Q: The target is a tetratricopeptide repeat protein from Bacteroidota.

Target sequence: MKDELNGSLVMVIDRQNPGAAARIGLMGEINIDQNSAHVSFGDLHREIVDANDIRVLKDRSSLYRDLLSKTADIDLGDFKTLFKINMLQDRGDPASILEAYHLLQNNPSAINSATDILSDFQRATQPLHPEALKVFSR

Starting minibinder: EEELEEFEEELEEFLDELMSRFGGRGRRKVEKLKEAIRRGESEEEILELVFDLAKVLFRLGDEDIAEELLDYFLRYLRARRRRR

Structure prediction before any mutation:
């Protein structure tokens, strides 16, 4: 088929500098052998980023199920953030997905609940149905 | 203790206020939620109705009201779990 994650908006979190602000970029070519991907941050600024530092929003249906099953276990502020993200995923257009990542920048405690680490996603060997994840075209 | 009864009374008053703000479809969603609570439906079924209603409120631009609804139900569900 086609590269399923190429062209996806992602969040980059530097594990070696946890105080640094999370960045939002557009993921390009993934290098499985080096466990890395190209990420563009605009203005022709591109980096090769370790896949353990790249986060992708969870599948919309998976996040919805998490909200239903973990309602009382999630901090109230995080729950509200995650619910808004899930609604933005319902729209699915690139501006809505960008806003979802902005919500995570403003509430970092919700990041782990809202995203998968790219390295873990690749190791699963069962890709989520990529057609449902392709919200970004170009 | 009587804390759960107080939550249920506060929640019913809040839902009644929501019904007065909505026309047709929104009122029906609130009524379904009230019935589900009275019938003792599962937490998952009640939460799905709450999420549906909250989504309507967000789409209408009533974000503060939607967040208040979610706050009430999270408190309600936590109180309900303690009674078990």
């Amino acid at each position: 088929m086609k590269d399923e994650l190429n062209g996806s908006l992602v969040m980059v979190i530097d594990r070696q500098n946890p105080g640094a602000a999370a960045r939002i970029g557009l993921m390009g070519e993934i290098n499985i052998d080096q466990n890395s991907a190209h990420v563009s941050f605009g203005d022709l600024h591109r980096e090769i980023v370790d896949a353990n530092d790249i986060r992708v929003l969870k599948d919309r249906s998976s996040l919805y199920r998490d909200l239903l099953s973990k309602t009382a276990d999630i901090d109230l502020g995080d729950f509200k953030t995650l619910f808004k993200i899930n609604m933005l995923q319902d729209r699915g257009d690139p501006a809505s997905i960008l806003e979802a990542y902005h919500l995570l920048q403003n509430n970092p405690s919700a990041i782990n609940s809202a995203t998968d680490i790219l390295s873990d996603f690749q190791r699963a060997t069962q890709p989520l149905h990529p057609e449902a994840l392709k919200v970004f075209s170009r | 203790e009587e804390e759960l009864e107080e939550f249920e009374e506060e929640l019913e008053e809040f839902l009644d206020e929501l019904m007065s703000r909505f026309g047709g479809r929104g009122r029906r969603k609130v009524e379904k939620l009230k019935e589900a609570i009275r019938r003792g439906e599962s937490e998952e079924e009640i939460l799905e109705l709450v999420f549906d209603l909250a989504k309507v409120l967000f789409r209408l631009g009533d974000e503060d009201i939607a967040e208040e609804l979610l706050d009430y139900f999270l408190r309600y569900l936590r109180a309900r779990r303690r009674r078990r």

A: All structures and binding outcomes here are computational estimates, and none has been measured.

Q: Should I prioritize E48T/F51I/L74K when choosing binders to make?

A: No, predicted binding falls, and no reliable pose emerges. In the starting binder, Glu48 rests on target Leu68, Phe51 on target Tyr64, Leu67, Leu68, Phe79 and Phe83, and Leu74 on target Thr71, Leu76 and Phe79. Putting a charged lysine on this oily surface may be costly, though the replacements cannot be judged separately.

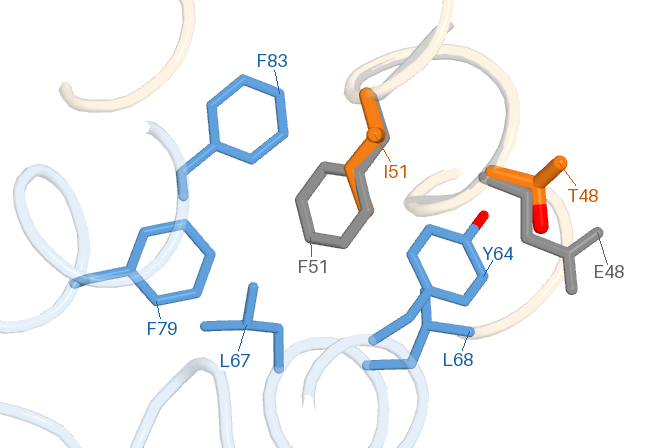
F51I and E48T overlaid on the earlier pose near target Tyr64, Leu68 and Phe83, with old side chains gray, new ones orange and target residues blue. In every panel, a dashed line is a polar contact in that particular model; the text counts only contacts that most of the models share.

Q: Would E67T/L77F strengthen the binder's grip?

A: No, the modelled grip weakens, and the pose is uncertain. Binder Glu67 forms a salt bridge with target Lys84, which threonine cannot do, while binder Leu77 lies against target Thr71. Either replacement could be responsible.

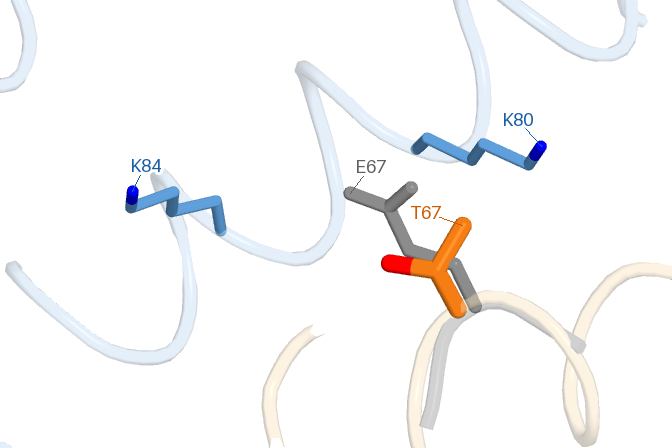
E67T with target Lys80 and Lys84.

Q: Is F51Y/A54L/R78L bad news for binding?

A: Yes, it is predicted to be, with no dependable pose. The binder gains a hydroxyl at hydrophobic position 51 and bulk where Ala54 meets target Phe83. Leucine also cannot make binder Arg78's hydrogen bonds to the backbone of target Ala72 and Ile74.

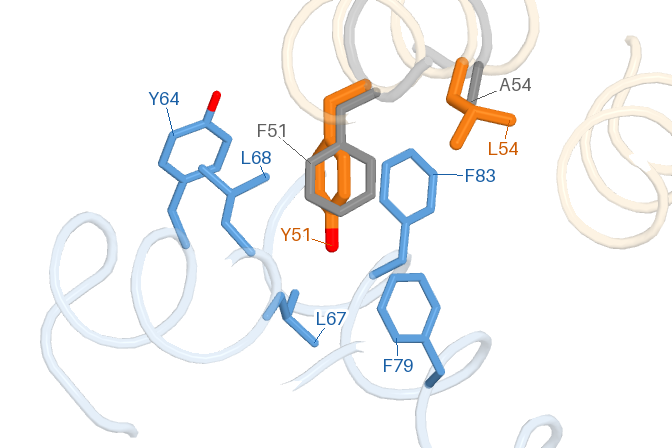
F51Y and A54L with target Tyr64, Leu68, Phe79 and Phe83.

Q: Does F58V/R59F/R81L outperform the working design?

A: No, it underperforms in the prediction and cannot be placed with confidence. Binder Phe58 covers target Phe83, Lys84 and Met87, and valine probably covers less. Binder Arg59 only grazes target Met87, and binder Arg81 leans on target Ala72.

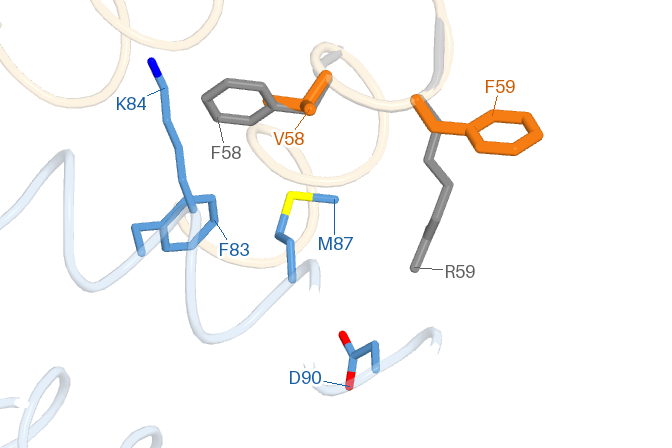
F58V and R59F overlaid on the earlier pose near target Phe83, Lys84 and Met87.

Q: Does R59M/E67Y retain less affinity than the working design?

A: No, expected affinity is about the same, so the starting design stays. Binder Arg59 has little contact to lose, but tyrosine gives up binder Glu67's charge pairing with target Lys84. That bridge may be dispensable at this stage, though the pose is too uncertain to tell.

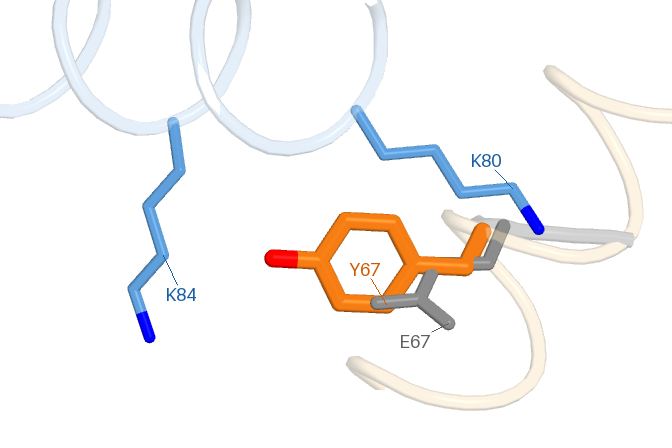
E67Y with target Lys80 and Lys84.

Q: Hypothetically, would F58E/L70E/L77I make binding worse or better?

A: Neither, by the computed estimate, and it is not kept. Binder Phe58 and Leu70, both against target Phe83, become acids, while Leu77, beside target Thr71, stays hydrophobic. Losing two nonpolar contacts would normally hurt, and without a trustworthy pose the tie is unexplained.

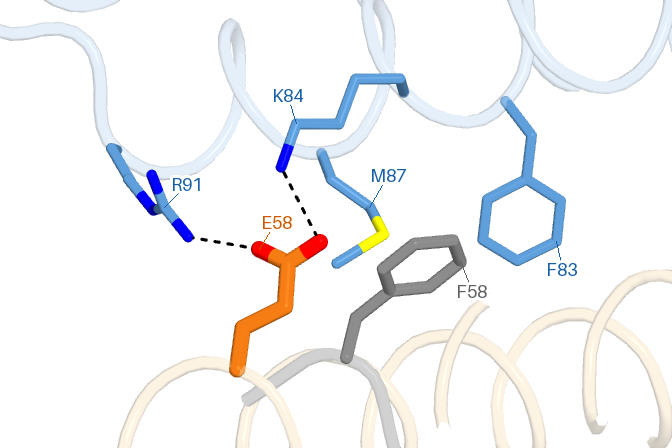
F58E with target Phe83, Lys84, Met87 and Arg91.

Q: Should E48R/F51G/F58M be a priority?

A: No, predicted binding drops, with no clear pose. Glycine removes the binder side chain spanning target Tyr64 to Phe83, plausibly leaving a cavity. The charge also reverses beside target Leu68, and the binder loses its ring over target Met87.

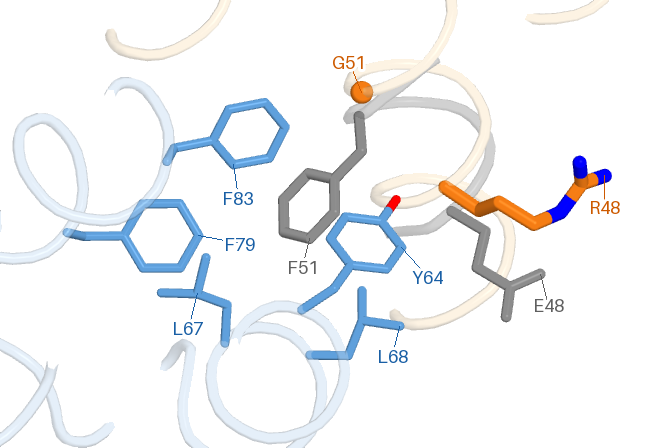
F51G and E48R with target Tyr64, Leu67, Leu68, Phe79 and Phe83.

Q: Would L70Y/R81F tighten the grip?

A: No, it is expected to loosen. Rings replace binder Leu70, on target Phe83, and binder Arg81, on target Ala72. The new pose is unreliable, so contacts offer no explanation.

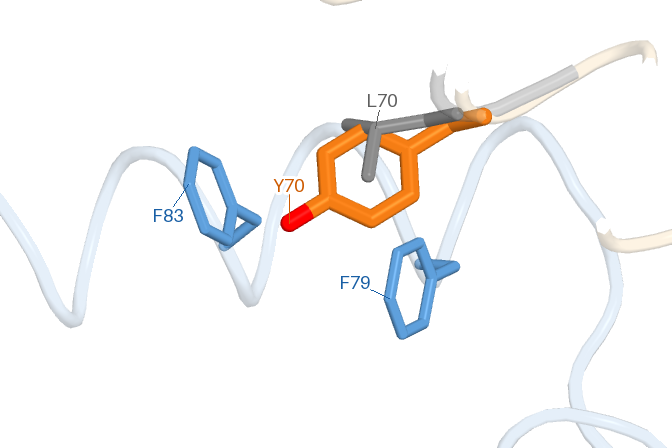
L70Y with target Phe79 and Phe83.

Q: Is F51L/L70F/L74Y bad news for the binder?

A: No, it is very good news: predicted binding improves greatly, and this becomes the working design. Binder Leu51 keeps the old ring's partners except target Leu67. Binder Phe70 reaches target Phe79 and Lys80 as well as Phe83. Binder Tyr74 preserves the leucine's packing and adds a hydrogen bond to the backbone of target Ile74.

Elsewhere, binder Arg59 settles on target Met87, and binder Lys55 loses its salt bridge to target Asp90. Broader packing and a polar anchor could explain the gain, but no single replacement can take the credit.

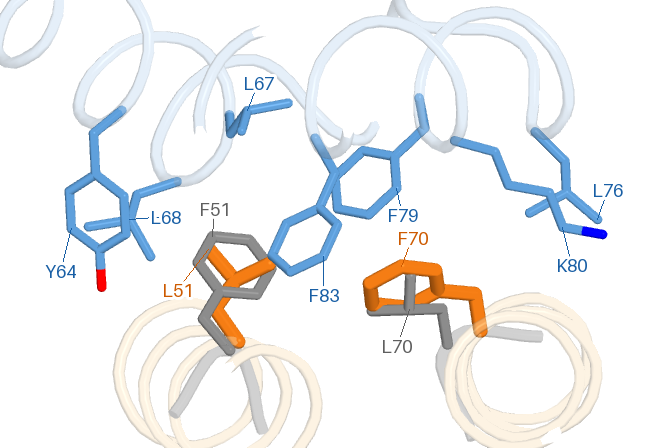
F51L and L70F with target Tyr64, Leu68, Phe79, Lys80 and Phe83.

Q: Does L47A/K55A/E63D outperform that new working design?

A: Yes, it does in the prediction, and it is carried forward. Binder Ala47 only brushes target Leu68 and Thr71, where leucine rested. Binder Ala55 keeps target Met87 but gives up Tyr64 and Phe83, and binder Asp63 drops the glutamate's salt bridge to target Lys84.

Meanwhile binder Leu51 gains target Leu67, binder Phe73 gains target Thr71, and binder Tyr74 gains target Ala72. Trimming the surrounding side chains may let the central ones seat better.

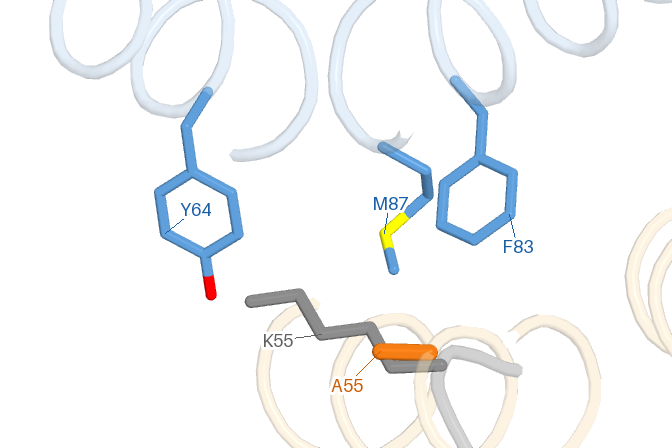
K55A with target Tyr64, Phe83 and Met87.

Q: Does F70I/R78M retain less affinity?

A: Yes, far less is predicted. Binder Ile70 still meets target Phe79, Lys80 and Phe83, and binder Met78 lies on target Thr71 and Ala72, where arginine made little contact. But the binder shifts, and its Leu51 loses target Leu67 and Leu68. A branched isoleucine may support the original seating less well than a flat ring, though Met78 could also be the cause.

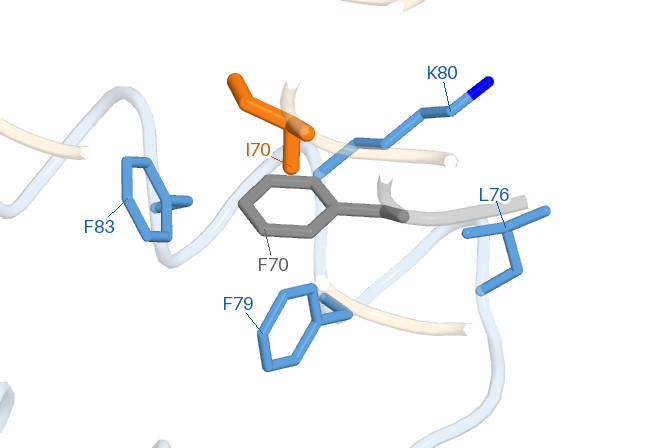
F70I with target Leu76, Phe79, Lys80 and Phe83.

Q: Would L51Q/Y74F/R81E make binding worse or better?

A: Much worse, as modelled, and the binder moves. Its Gln51 leaves target Tyr64, Leu67, Leu68 and Phe79, and hydrogen-bonds to target Asn86. Binder Phe74 lacks the tyrosine's hydrogen bonds to the backbone of target Thr71 and Ile74. Binder Glu81 trades a salt bridge with target Asp73 for a hydrogen bond to target Thr71. The new polar contacts apparently fail to compensate.

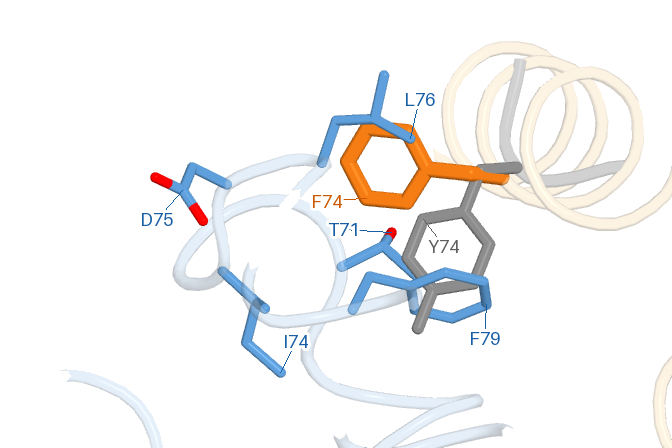
Y74F with target Thr71, Ile74, Leu76 and Phe79, the old binder overlaid on the new pose.

Q: Should I put E44R/D71F/R81Y high on my list?

A: No, computed binding falls. Binder Arg44 touches target Leu68 as glutamate did, but two salt bridges vanish: binder Asp71 with target Lys80, and binder Arg81 with target Asp73. In exchange, the binder's Phe71 merely skims target Leu76 and its Tyr81 rests on target Ala72. These sites seem better served by complementary charges.

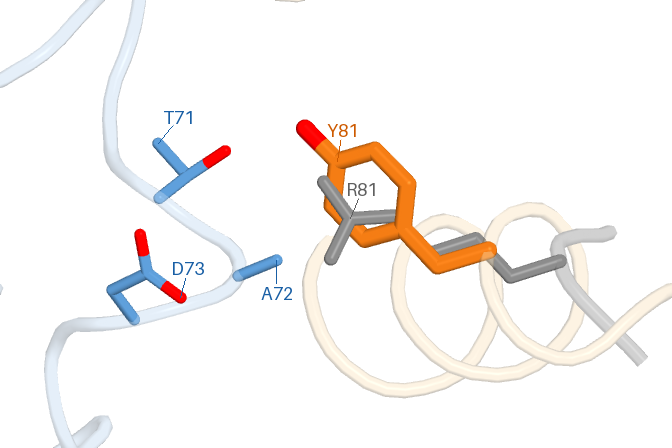
R81Y with target Thr71, Ala72 and Asp73.

Q: Would A47V/L51N/Y74F strengthen the hold on the target?

A: No, the predicted hold weakens sharply. Binder Val47 makes fuller contact with target Leu68 and Thr71, but short, polar Asn51 keeps only target Leu68, and binder Phe74 again cannot bond to the backbone. Both Y74F variants also make binder position 51 polar, so the hydroxyl's own worth remains unknown.

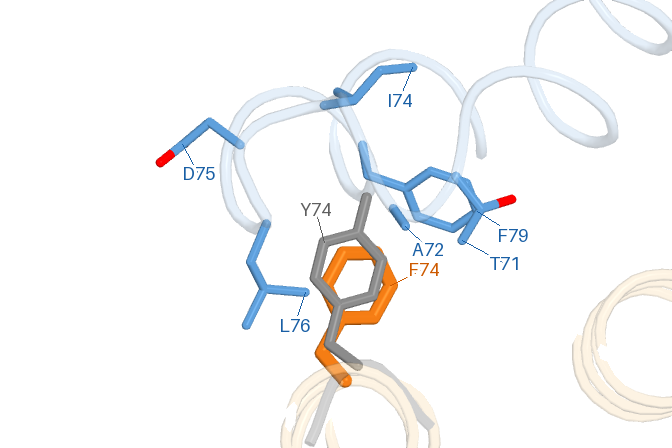
Y74F with target Thr71, Ile74, Leu76 and Phe79.

Q: Does A55L/E67D spell bad news?

A: Yes, according to the prediction. Binder Leu55 still touches target Met87, and binder Asp67 keeps target Lys80 and the bridge to Lys84. However, binder Leu51 loses target Leu67. That contact appeared in the round that shrank binder position 55, so bulk there may hold the helix away, though the shorter acid could matter too.

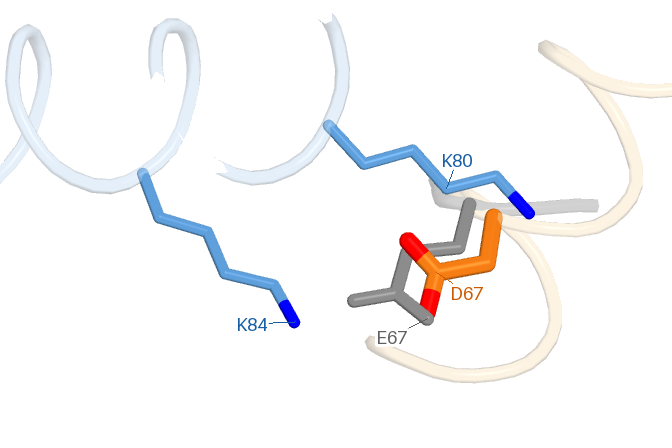
E67D with target Lys80 and Lys84.

Q: Does A54L/F58L/Y74W beat the working design?

A: No, it is predicted to fall far behind and has no credible pose. Leucine enlarges binder Ala54 against target Phe83 and replaces binder Phe58's ring on target Phe83 and Met87. Tryptophan is bulkier than binder Tyr74 and lacks its backbone-bonding hydroxyl. Crowding is a plausible cause.

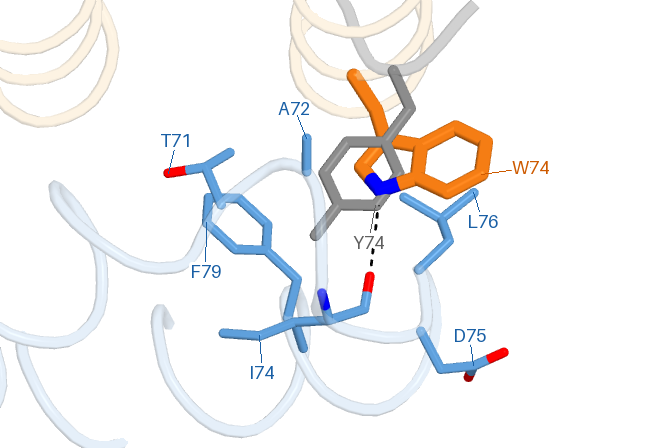
Y74W with target Thr71, Ile74, Leu76 and Phe79.

Q: Does E1S/L49A keep less affinity than the working design?

A: No, it is expected to hold more, and it becomes the working design. Binder position 1 lies in a loop and position 49 in the third helix. Neither touches the target steadily before or after, so contacts do not explain the gain.

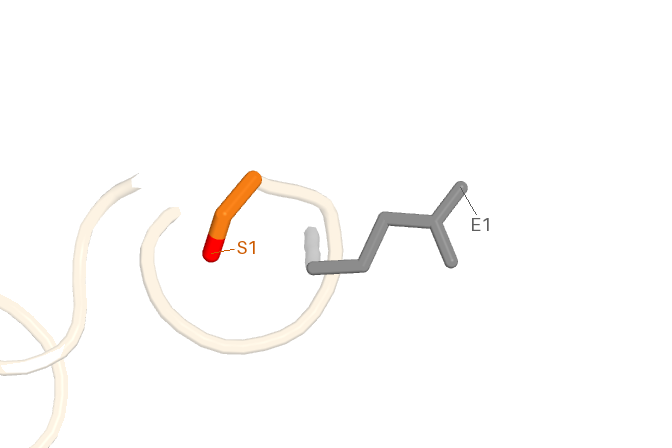
E1S, with the old binder overlaid on the new pose and no target residue near enough to draw.

Q: Hypothetically, is binding worse or better with L51F/A54W/R78L?

A: Far worse in the model, with no convincing pose. Binder Leu51 and Ala54 both meet target Phe83, and two large rings there may overfill the space. Binder Arg78 hardly touches target Ala72 and Ile74, yet every variant replacing it has lost ground, so it may contribute too.

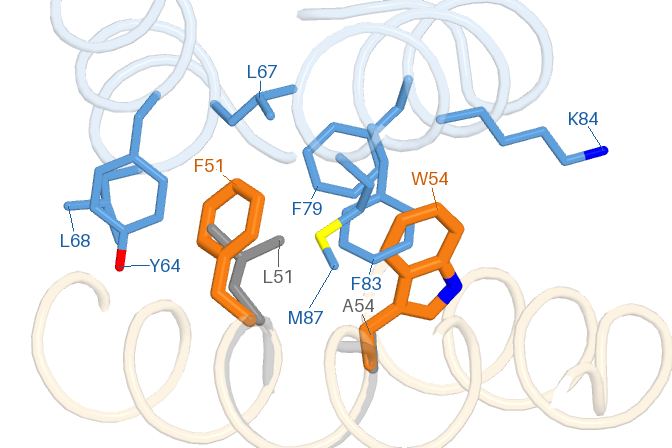
L51F and A54W overlaid on the earlier pose near target Tyr64, Leu68, Phe79 and Phe83.

Q: Should I prioritize E67Q/D71E/F73R?

A: No, predicted binding falls steeply, and the pose is unresolved. Binder Gln67 lacks the charge that pairs with target Lys84, binder Glu71 lengthens the partner of target Lys80, and arginine replaces binder Phe73's ring against target Thr71. Any of these could disturb the fourth helix's fit.

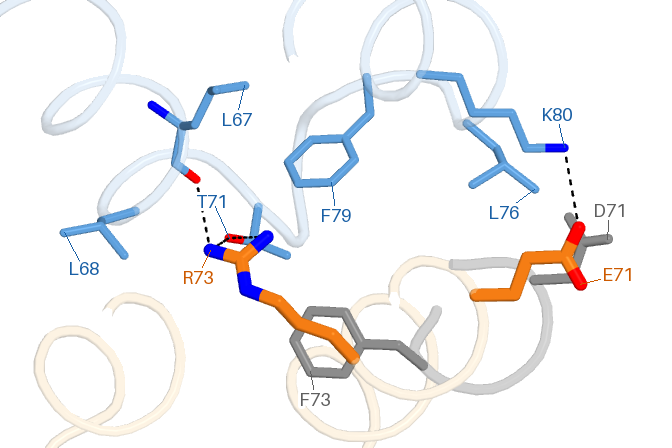
F73R and D71E with target Leu68, Thr71, Leu76 and Lys80.

Q: Which design is best overall?

A: The one combining F51L/L70F/L74Y, L47A/K55A/E63D and E1S/L49A. It is predicted to bind far better than the start, with a confidently modelled interface.

Final sequence: SEELEEFEEELEEFLDELMSRFGGRGRRKVEKLKEAIRRGESEEEIAEAVLDLAAVLFRLGDDDIAEELFDYFYRYLRARRRRR

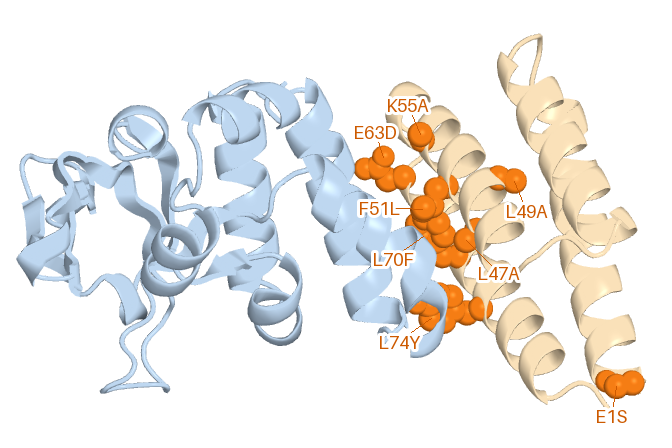
The final complex, with the target pale blue, the binder pale orange and side chains that differ from the start as orange spheres.

Q: What does this target want from a binder?

A: The predictions favor closely fitted hydrophobic side chains on the binder's third and fourth helices, with the caution that every round changes several positions. Binder Leu51 spans target Tyr64, Leu67, Leu68, Phe79 and Phe83. Binder Phe70 covers target Phe79, Lys80 and Phe83, and binder Phe58 covers target Phe83 and Met87. Binder Tyr74 both packs and hydrogen-bonds to the backbone of target Thr71 and Ile74, supported by binder Phe73 and Leu77 on target Thr71.

Around this core, they favor alanine at binder positions 47, 54 and 55, and matched charges: binder Glu67 with target Lys84, binder Asp71 with target Lys80, and binder Arg81 with target Asp73. They argue against polar residues or glycine at binder position 51, bulk at 54, replacing Phe70, Tyr74 or Arg78, and trading the salt bridges at 71 and 81 for aromatic rings.